The target is a DUF4440 domain-containing protein from Burkholderiaceae.

Target sequence: MKPEFSLLQMRDVWIDAYKYGDIDQLDFVQSAHFIVKRGETILTKQQQLGHIRTRLAANAWRADELNAHDETKDVMEHAEWATISGTGSMRQNGRVLSRFRFLELWLVSDGRWQVAALCYEDAGNREASS

Starting antibody Fv, with each chain numbered sequentially: VH: QVQLQESGPGLVKPSETLSLTCTVSGFSLSNKPLHWVRQAPGKGLEWLGVIYGSGDAYYNTPFTSRLTISVDTSKNQFSLKLSSVTAADTAVYYCARQKVFAFDHWGQGTLVTVSS VL: EIVLTQSPDFQSVTPKEKVTITCRASQSDYGFRHWYQQKPDQSPKLLIKHASTLESGIPSRFSGSGSGTDFTLTINSLEAEDAATYYCQQSNPRRSTFGQGTKLEIK

Predicted starting complex, target first:
Amino acid sequence: MKPEFSLLQMRDVWIDAYKYGDIDQLDFVQSAHFIVKRGETILTKQQQLGHIRTRLAANAWRADELNAHDETKDVMEHAEWATISGTGSMRQNGRVLSRFRFLELWLVSDGRWQVAALCYEDAGNREASS
Amino acid sequence: QVQLQESGPGLVKPSETLSLTCTVSGFSLSNKPLHWVRQAPGKGLEWLGVIYGSGDAYYNTPFTSRLTISVDTSKNQFSLKLSSVTAADTAVYYCARQKVFAFDHWGQGTLVTVSS
Amino acid sequence: EIVLTQSPDFQSVTPKEKVTITCRASQSDYGFRHWYQQKPDQSPKLLIKHASTLESGIPSRFSGSGSGTDFTLTINSLEAEDAATYYCQQSNPRRSTFGQGTKLEIK
Repeated sequence: MKPEFSLLQMRDVWIDAYKYGDIDQLDFVQSAHFIVKRGETILTKQQQLGHIRTRLAANAWRADELNAHDETKDVMEHAEWATISGTGSMRQNGRVLSRFRFLELWLVSDGRWQVAALCYEDAGNREASS
Repeated sequence: QVQLQESGPGLVKPSETLSLTCTVSGFSLSNKPLHWVRQAPGKGLEWLGVIYGSGDAYYNTPFTSRLTISVDTSKNQFSLKLSSVTAADTAVYYCARQKVFAFDHWGQGTLVTVSS
Repeated sequence: EIVLTQSPDFQSVTPKEKVTITCRASQSDYGFRHWYQQKPDQSPKLLIKHASTLESGIPSRFSGSGSGTDFTLTINSLEAEDAATYYCQQSNPRRSTFGQGTKLEIK
């Protein structure tokens, strides 16, 4: 089944929803079993949305204007699954504060692209054993 | 119990700035995008723009030079300023809340007449 | 710029008729599709979201369908209270557009 919107359109929806803490939009674009892997930490969809909800209630979401930006990305798209991987930066008021690497897994479900997993780590993060 | 209420002067002179405020209750402005839509008498709905709790705003193309939308999340208010108005700007102005791109709650609307 | 064109502009209808309103986008663009009802001197009311999902509290005689540039609102067995103007909408995070409206009146 061909999804109603393109992969990159739904990714733009996802990025904006996260930027603004739009819980309902995040729930719509993130798959039911969405996970975030950050270094050694794994957050479930419920845990991620719960954190955002708490920060919004405290009027603390985006209080520091800290935003993620793509620096490079590589898109591998198939009919019902895709990966988007690359490097990004955390920016505050236009200043780059840190860099990271990321991988996203996207799946077609219920007629639309939904993000199923996000993995990322700091670009300057080096294995302790290296 | 979600409510939106538009307020502002009902009469504005040509070339002046139209200013409106939308006061909301029953939800937090910090987590729902808010829109302005207008309707000239006997005409259809015209989308003006959207604002997010962060203050980021996006405008319908014909209005980019005249329209400013702003938000004060501490007062649960957002506002519209439309400069250099003409009779063509006479309309009922609505504010509306977005949920997953649909406008699920609307204010009652306020008529603004542009006349000398 | 996306233009949404509804058809018909106006229709006089008899209760219990099936009514179909179409909405056509000028290009296959990137937005979610919705339908609104507006009665005289009232604010618009959301009927159908995301092309086919009925909003809570809306009677099941209303339905929506469509994909690509074309989508429709159907009223299966019109009731007198359905006399109103109907608007289609296409929206994304940063833009929204309404159709010109379709006025339904009861004969």

All structures here are computed, and each verdict on binding is a prediction from a scored model of the interface, not a measurement.

What happens with N to G at position 31 of the heavy chain? Predicted binding is improved. The asparagine, in CDR-H1, rests against target L56, while the glycine only brushes target Y20, G21, D22 and L56. Losing the side chain may let the loop settle more comfortably, though such faint contacts don't establish a cause. This design becomes the template, the best so far and the base for further changes.

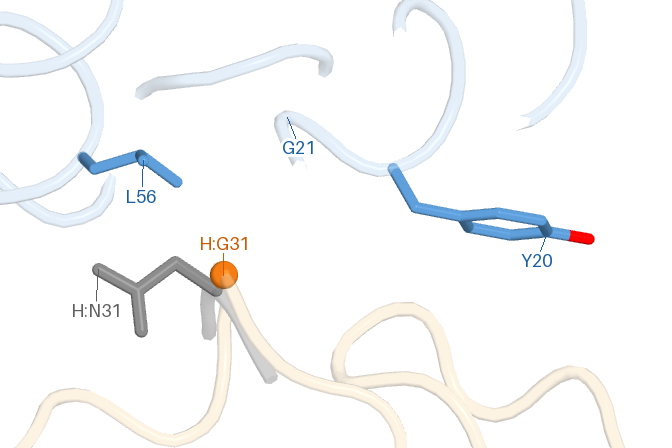
Heavy N to G at position 31, with the old residue in gray, the new one in orange and target Y20, G21 and L56 in blue. These views use one predicted model apiece and draw its polar contacts as dashes; a bond that most other predictions lack is treated as absent in the text.

How does V to Q at position 100 of the heavy chain fare? This design is expected to be a much weaker binder, and the template stays. The CDR-H3 valine sits against target D24, Q25 and F28, but with glutamine the complex cannot be modelled reliably. A longer, polar side chain plausibly suits the ring of target F28 less well than a compact hydrophobic one.

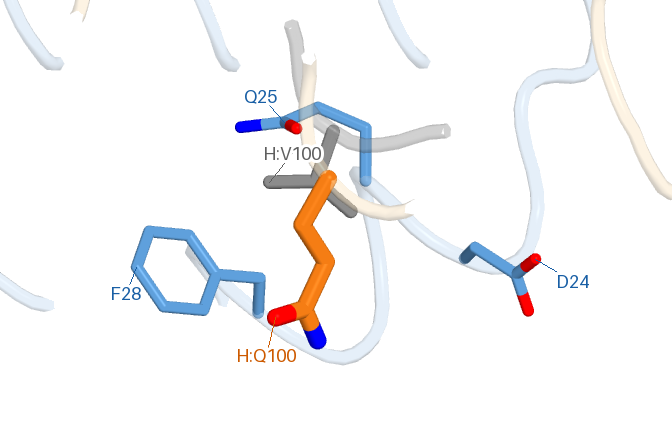
Heavy V to Q at position 100, beside target D24, Q25 and F28.

What about its neighbour, with K to E at position 99 of the heavy chain? The result is a large predicted loss, so the lysine is kept. It lies against target D24, whereas the glutamate design has no dependable placement. Putting a negative charge beside an aspartate is the likely problem.

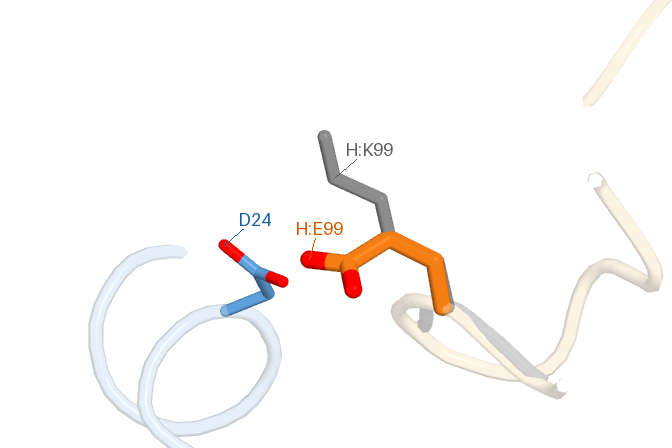
Heavy K to E at position 99, overlaid on the template's pose near target D24.

What does Y to S at position 52 of the heavy chain do? The modelled interface deteriorates sharply, and the change is dropped. This CDR-H2 tyrosine leans on target Y20, and with serine it is unclear how the antibody would sit. Serine is probably too short to cover the target's ring.

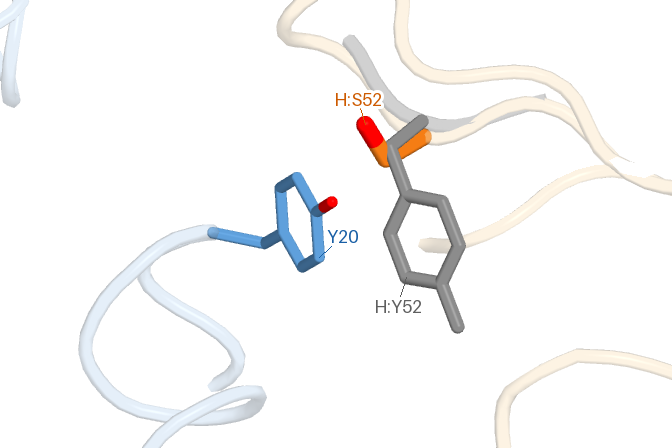
Heavy Y to S at position 52, overlaid on the template's pose near target Y20.

Back in CDR-H1, what comes of P to R at position 33 of the heavy chain? The design is far superior by the score. Proline only grazes target D22, while arginine forms salt bridges to both target D16 and D22. One long, positive side chain pairing with two acids probably accounts for much of the gain.

The surroundings adjust too. Heavy S30 now meets target L56, heavy Y52 hydrogen-bonds to target D16, and light F32 reaches target V13. Meanwhile heavy D56 loses its salt bridge to target K19, and light Y30 loses contact with target F5. The template now carries heavy G31 and R33.

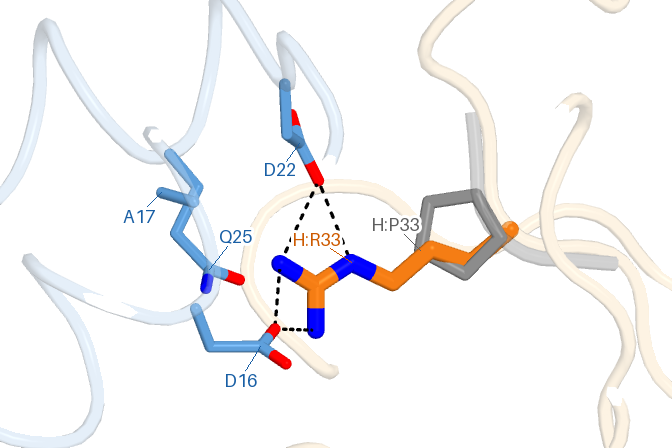
Heavy P to R at position 33, among target D16, A17, D22 and Q25.

How does the template respond to K to Q at position 99 of the heavy chain? Predicted binding is reduced, and lysine stays. Glutamine still lies against target D24, but it carries no charge. Together with the glutamate result, this suggests that a positive charge near that aspartate helps even without a modelled salt bridge.

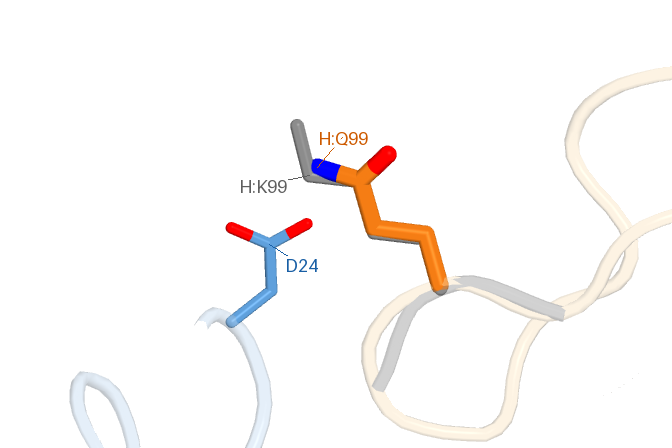
Heavy K to Q at position 99, next to target D24.

What is the effect of Y to L at position 52 of the heavy chain? Predicted binding is essentially unchanged, so the template keeps tyrosine. Leucine holds the contact with target Y20 but cannot make the hydrogen bond to target D16. The salt bridge from heavy K32 to target D24 and the contact of light F32 with target V13 also disappear. Covering target Y20 seems to matter more than these links do.

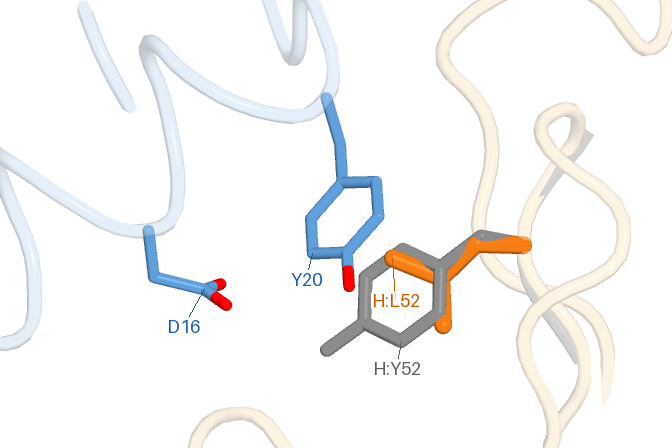
Heavy Y to L at position 52, with target D16 and Y20.

Over on the light chain, what follows from P to L at position 93? This design is expected to be a stronger binder. The CDR-L3 proline touches target D16 in the template, while leucine spreads across target D12, V13 and D16. Its larger hydrophobic side chain probably covers this helix face better, especially around the valine.

Heavy K32 loses its salt bridge to target D24, heavy Y52 its hydrogen bond to target D16, and light F32 its contact with target V13. Even so, light L93 joins the template.

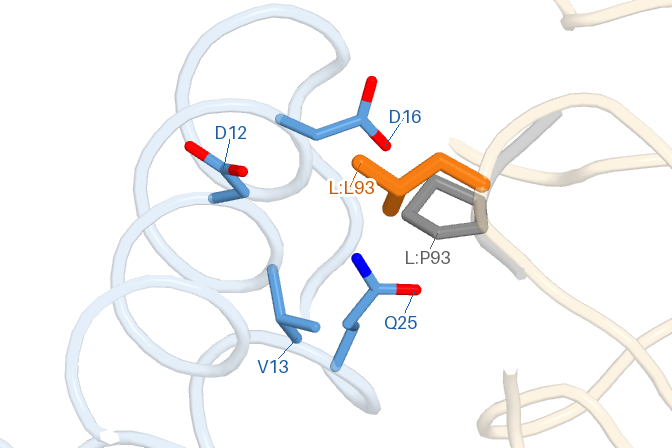
Light P to L at position 93, facing target D12, V13, D16 and Q25.

And next door, with R to K at position 94 of the light chain? The design is about level by the score, and arginine remains. Arginine forms a salt bridge with target D16, whereas lysine finds no consistent partner. That bridge may be dispensable because heavy R33 already pairs with the same aspartate.

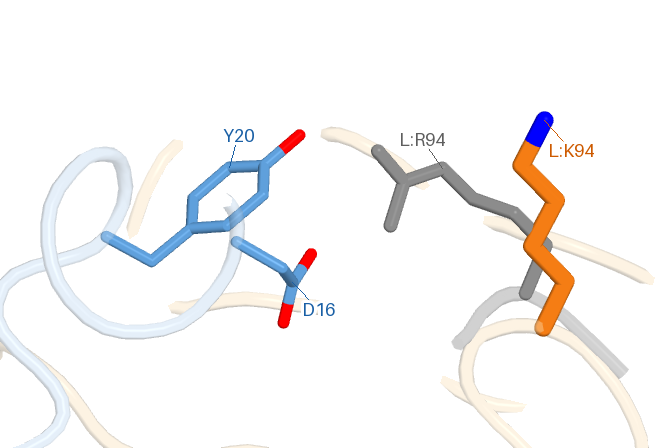
Light R to K at position 94, near target D16 and Y20.

Where does S to P at position 54 of the heavy chain lead? There is no clear predicted gain or loss, and the template stands. The CDR-H2 serine touches target Y20, while proline makes no lasting contact. Heavy Y52, D56 and Y58 also engage that tyrosine, so the serine's share may be small.

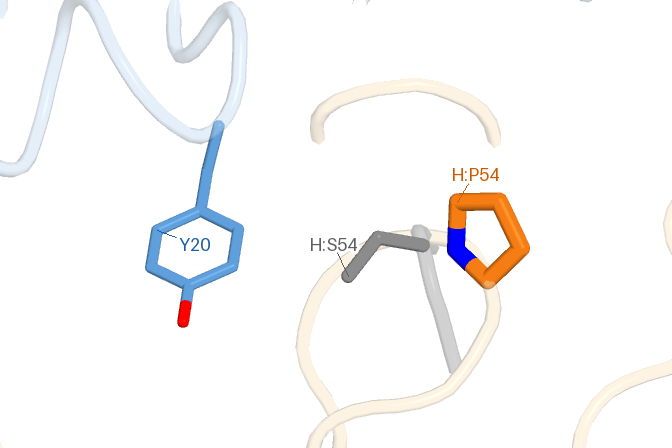
Heavy S to P at position 54, beside target Y20.

What if the change is Y to K at position 52 of the heavy chain? The modelled interface holds about steady, and tyrosine is retained. Lysine rests on target Y20 as tyrosine does, presumably through its long hydrocarbon stem. Leucine and lysine both serve where serine does not, which points to reach more than aromaticity. One caution is that serine is tested only in a template lacking heavy R33.

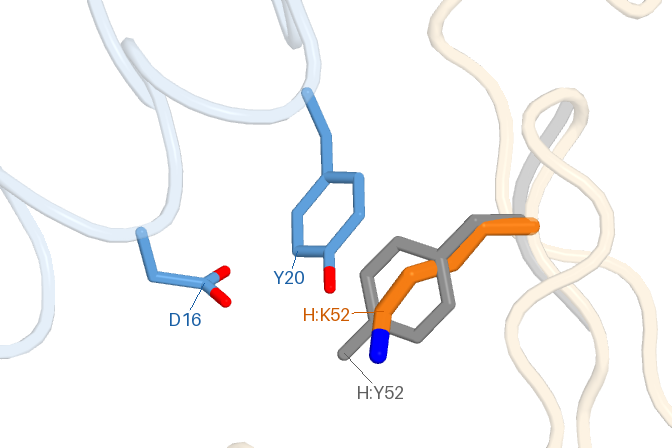
Heavy Y to K at position 52, with target D16 and Y20.

How does V to M at position 100 of the heavy chain compare? It is inferior by the score and is set aside. Valine contacts target D24 and F28 in this template, and methionine keeps both while adding target Q25. The contacts alone don't explain the loss, though a long, flexible side chain may cost more to hold in place.

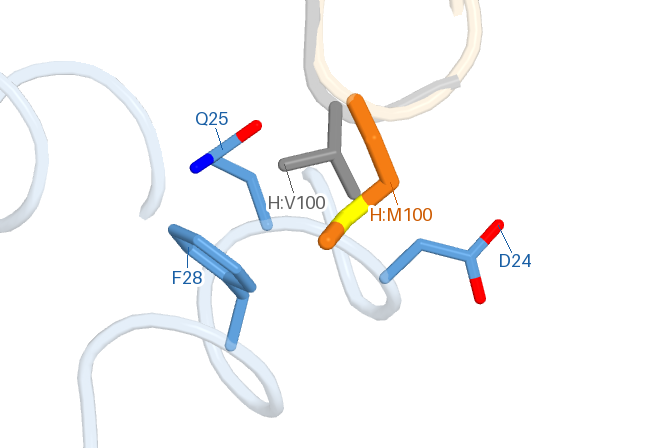
Heavy V to M at position 100, against target D24, Q25 and F28.

Does S to G at position 54 of the heavy chain make a difference? Predicted binding stays much the same, and serine is kept. Like proline, glycine gives up the steady contact with target Y20. Two very different replacements now suggest that this side chain contributes little.

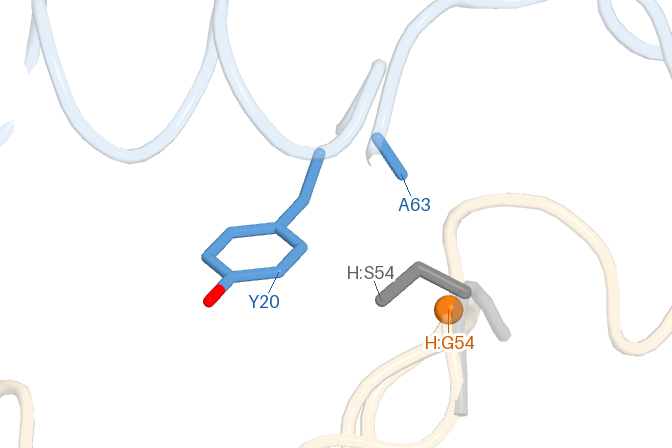
Heavy S to G at position 54, with target Y20 and A63.

What results from V to Y at position 100 of the heavy chain? The modelled interface deteriorates, so valine stays. Tyrosine still meets target D24 and F28. Elsewhere, heavy Y52 gains contact and a hydrogen bond with target D16, and heavy F101 reaches target F28. However, heavy R33 loses its close fit against target D22 and its hydrogen bond to target Q25.

The bulky ring may be nudging the interface out of its preferred arrangement. Glutamine, methionine and tyrosine are all larger than valine and all bring predicted losses, so this site appears to prefer something compact.

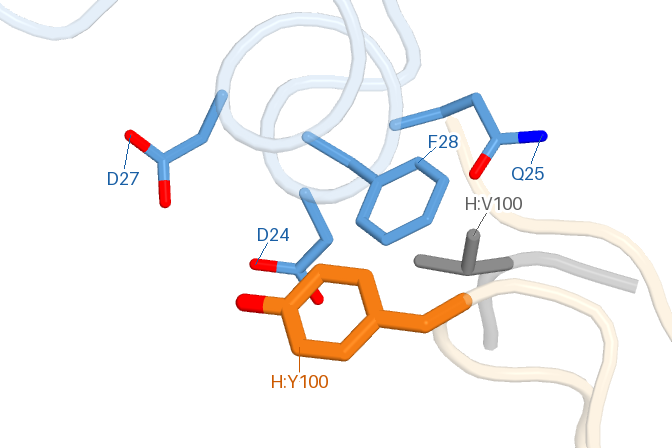
Heavy V to Y at position 100, among target D24, Q25, D27 and F28.

What happens with R to F at position 33 of the heavy chain? Predicted binding is greatly reduced, and arginine is retained. Arginine bridges target D16 and D22 and hydrogen-bonds to target Q25, while phenylalanine merely skims D22. An uncharged ring offers these polar groups no partner, so size alone is unlikely to explain arginine's advantage over proline.

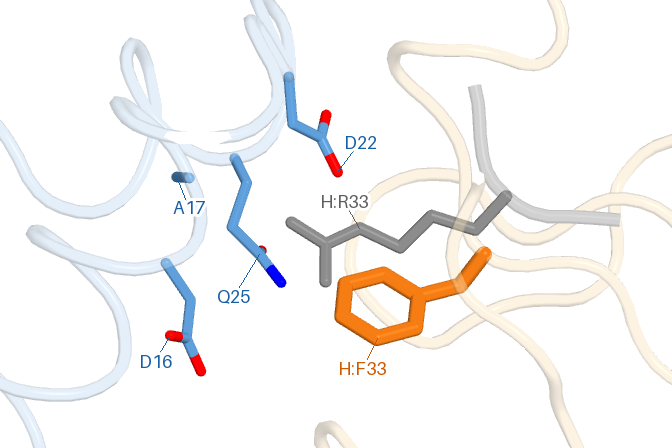
Heavy R to F at position 33, near target D16, A17, D22 and Q25.

In the same loop, how does S to K at position 30 of the heavy chain turn out? The design is expected to bind about as well as the template, which keeps its serine. Both residues touch target L56 and hydrogen-bond to target N59, and lysine adds a hydrogen bond to the backbone of target A57. Restraining a flexible lysine may offset whatever that bond offers.

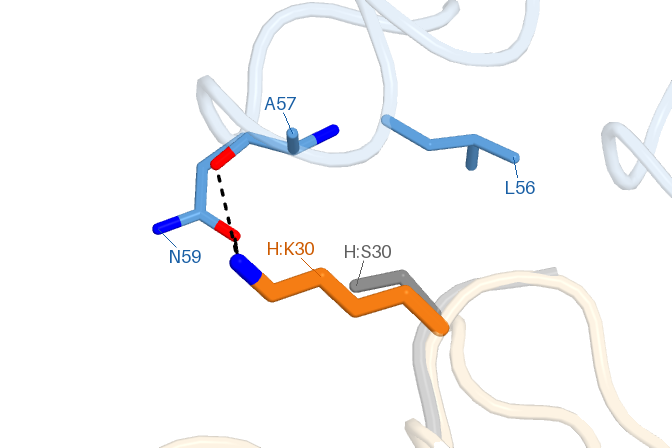
Heavy S to K at position 30, alongside target L56, A57 and N59.

What does R to K at position 33 of the heavy chain bring? Predicted binding is about unchanged, and the template keeps arginine. Lysine fits less closely against target D22, but it preserves the salt bridges to target D16 and D22 and the hydrogen bond to target Q25. Set beside proline and phenylalanine, this suggests that the position needs a positive charge on a long side chain.

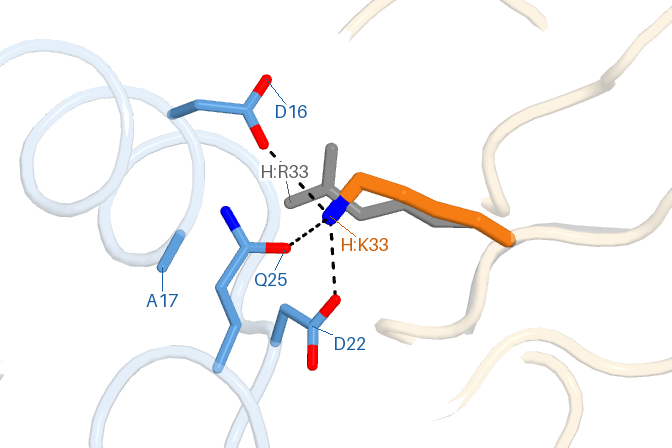
Heavy R to K at position 33, among target D16, A17, D22 and Q25.

The best design overall combines N to G at position 31 and P to R at position 33 of the heavy chain with P to L at position 93 of the light chain. It is expected to be a much stronger binder than the starting antibody, and its interface is modelled with confidence.

Its sequence: VH: QVQLQESGPGLVKPSETLSLTCTVSGFSLSGKRLHWVRQAPGKGLEWLGVIYGSGDAYYNTPFTSRLTISVDTSKNQFSLKLSSVTAADTAVYYCARQKVFAFDHWGQGTLVTVSS VL: EIVLTQSPDFQSVTPKEKVTITCRASQSDYGFRHWYQQKPDQSPKLLIKHASTLESGIPSRFSGSGSGTDFTLTINSLEAEDAATYYCQQSNLRRSTFGQGTKLEIK

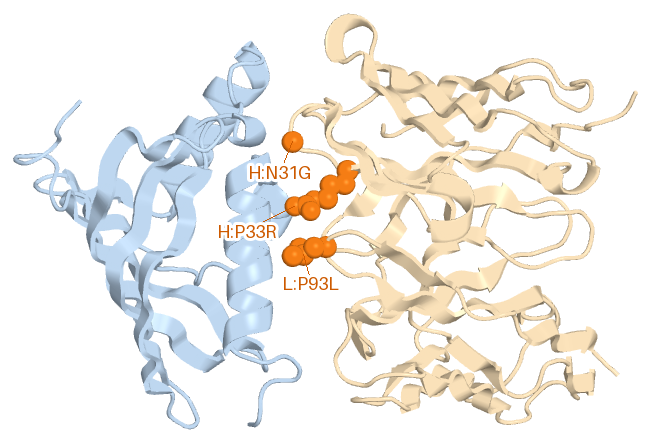
The whole final complex, with the target in pale blue, the antibody in pale orange and the side chains that differ from the start as orange spheres.

For this target, the predictions favor positive charge facing its aspartates. That means arginine or lysine at heavy 33, reaching target D16, D22 and Q25, and lysine at heavy 99, beside target D24. They also favor hydrophobic side chains sized to their sites: a compact valine at heavy 100 against target F28, and leucine at light 93 across target D12, V13 and D16. Heavy 52 appears to need enough length to cover target Y20, which tyrosine, leucine and lysine all supply, and glycine is preferred to asparagine at heavy 31.

In the model, heavy D56 and Y58 also hydrogen-bond to target Y20, heavy F101 covers target V13, and light F32 and H50 meet target F28, though no change tests these residues. Heavy 30, heavy 54 and light 94 tolerate the replacements tried. The predictions argue against proline or an uncharged ring at heavy 33, removing or reversing the charge at heavy 99, a very short side chain at heavy 52, and side chains larger than valine at heavy 100.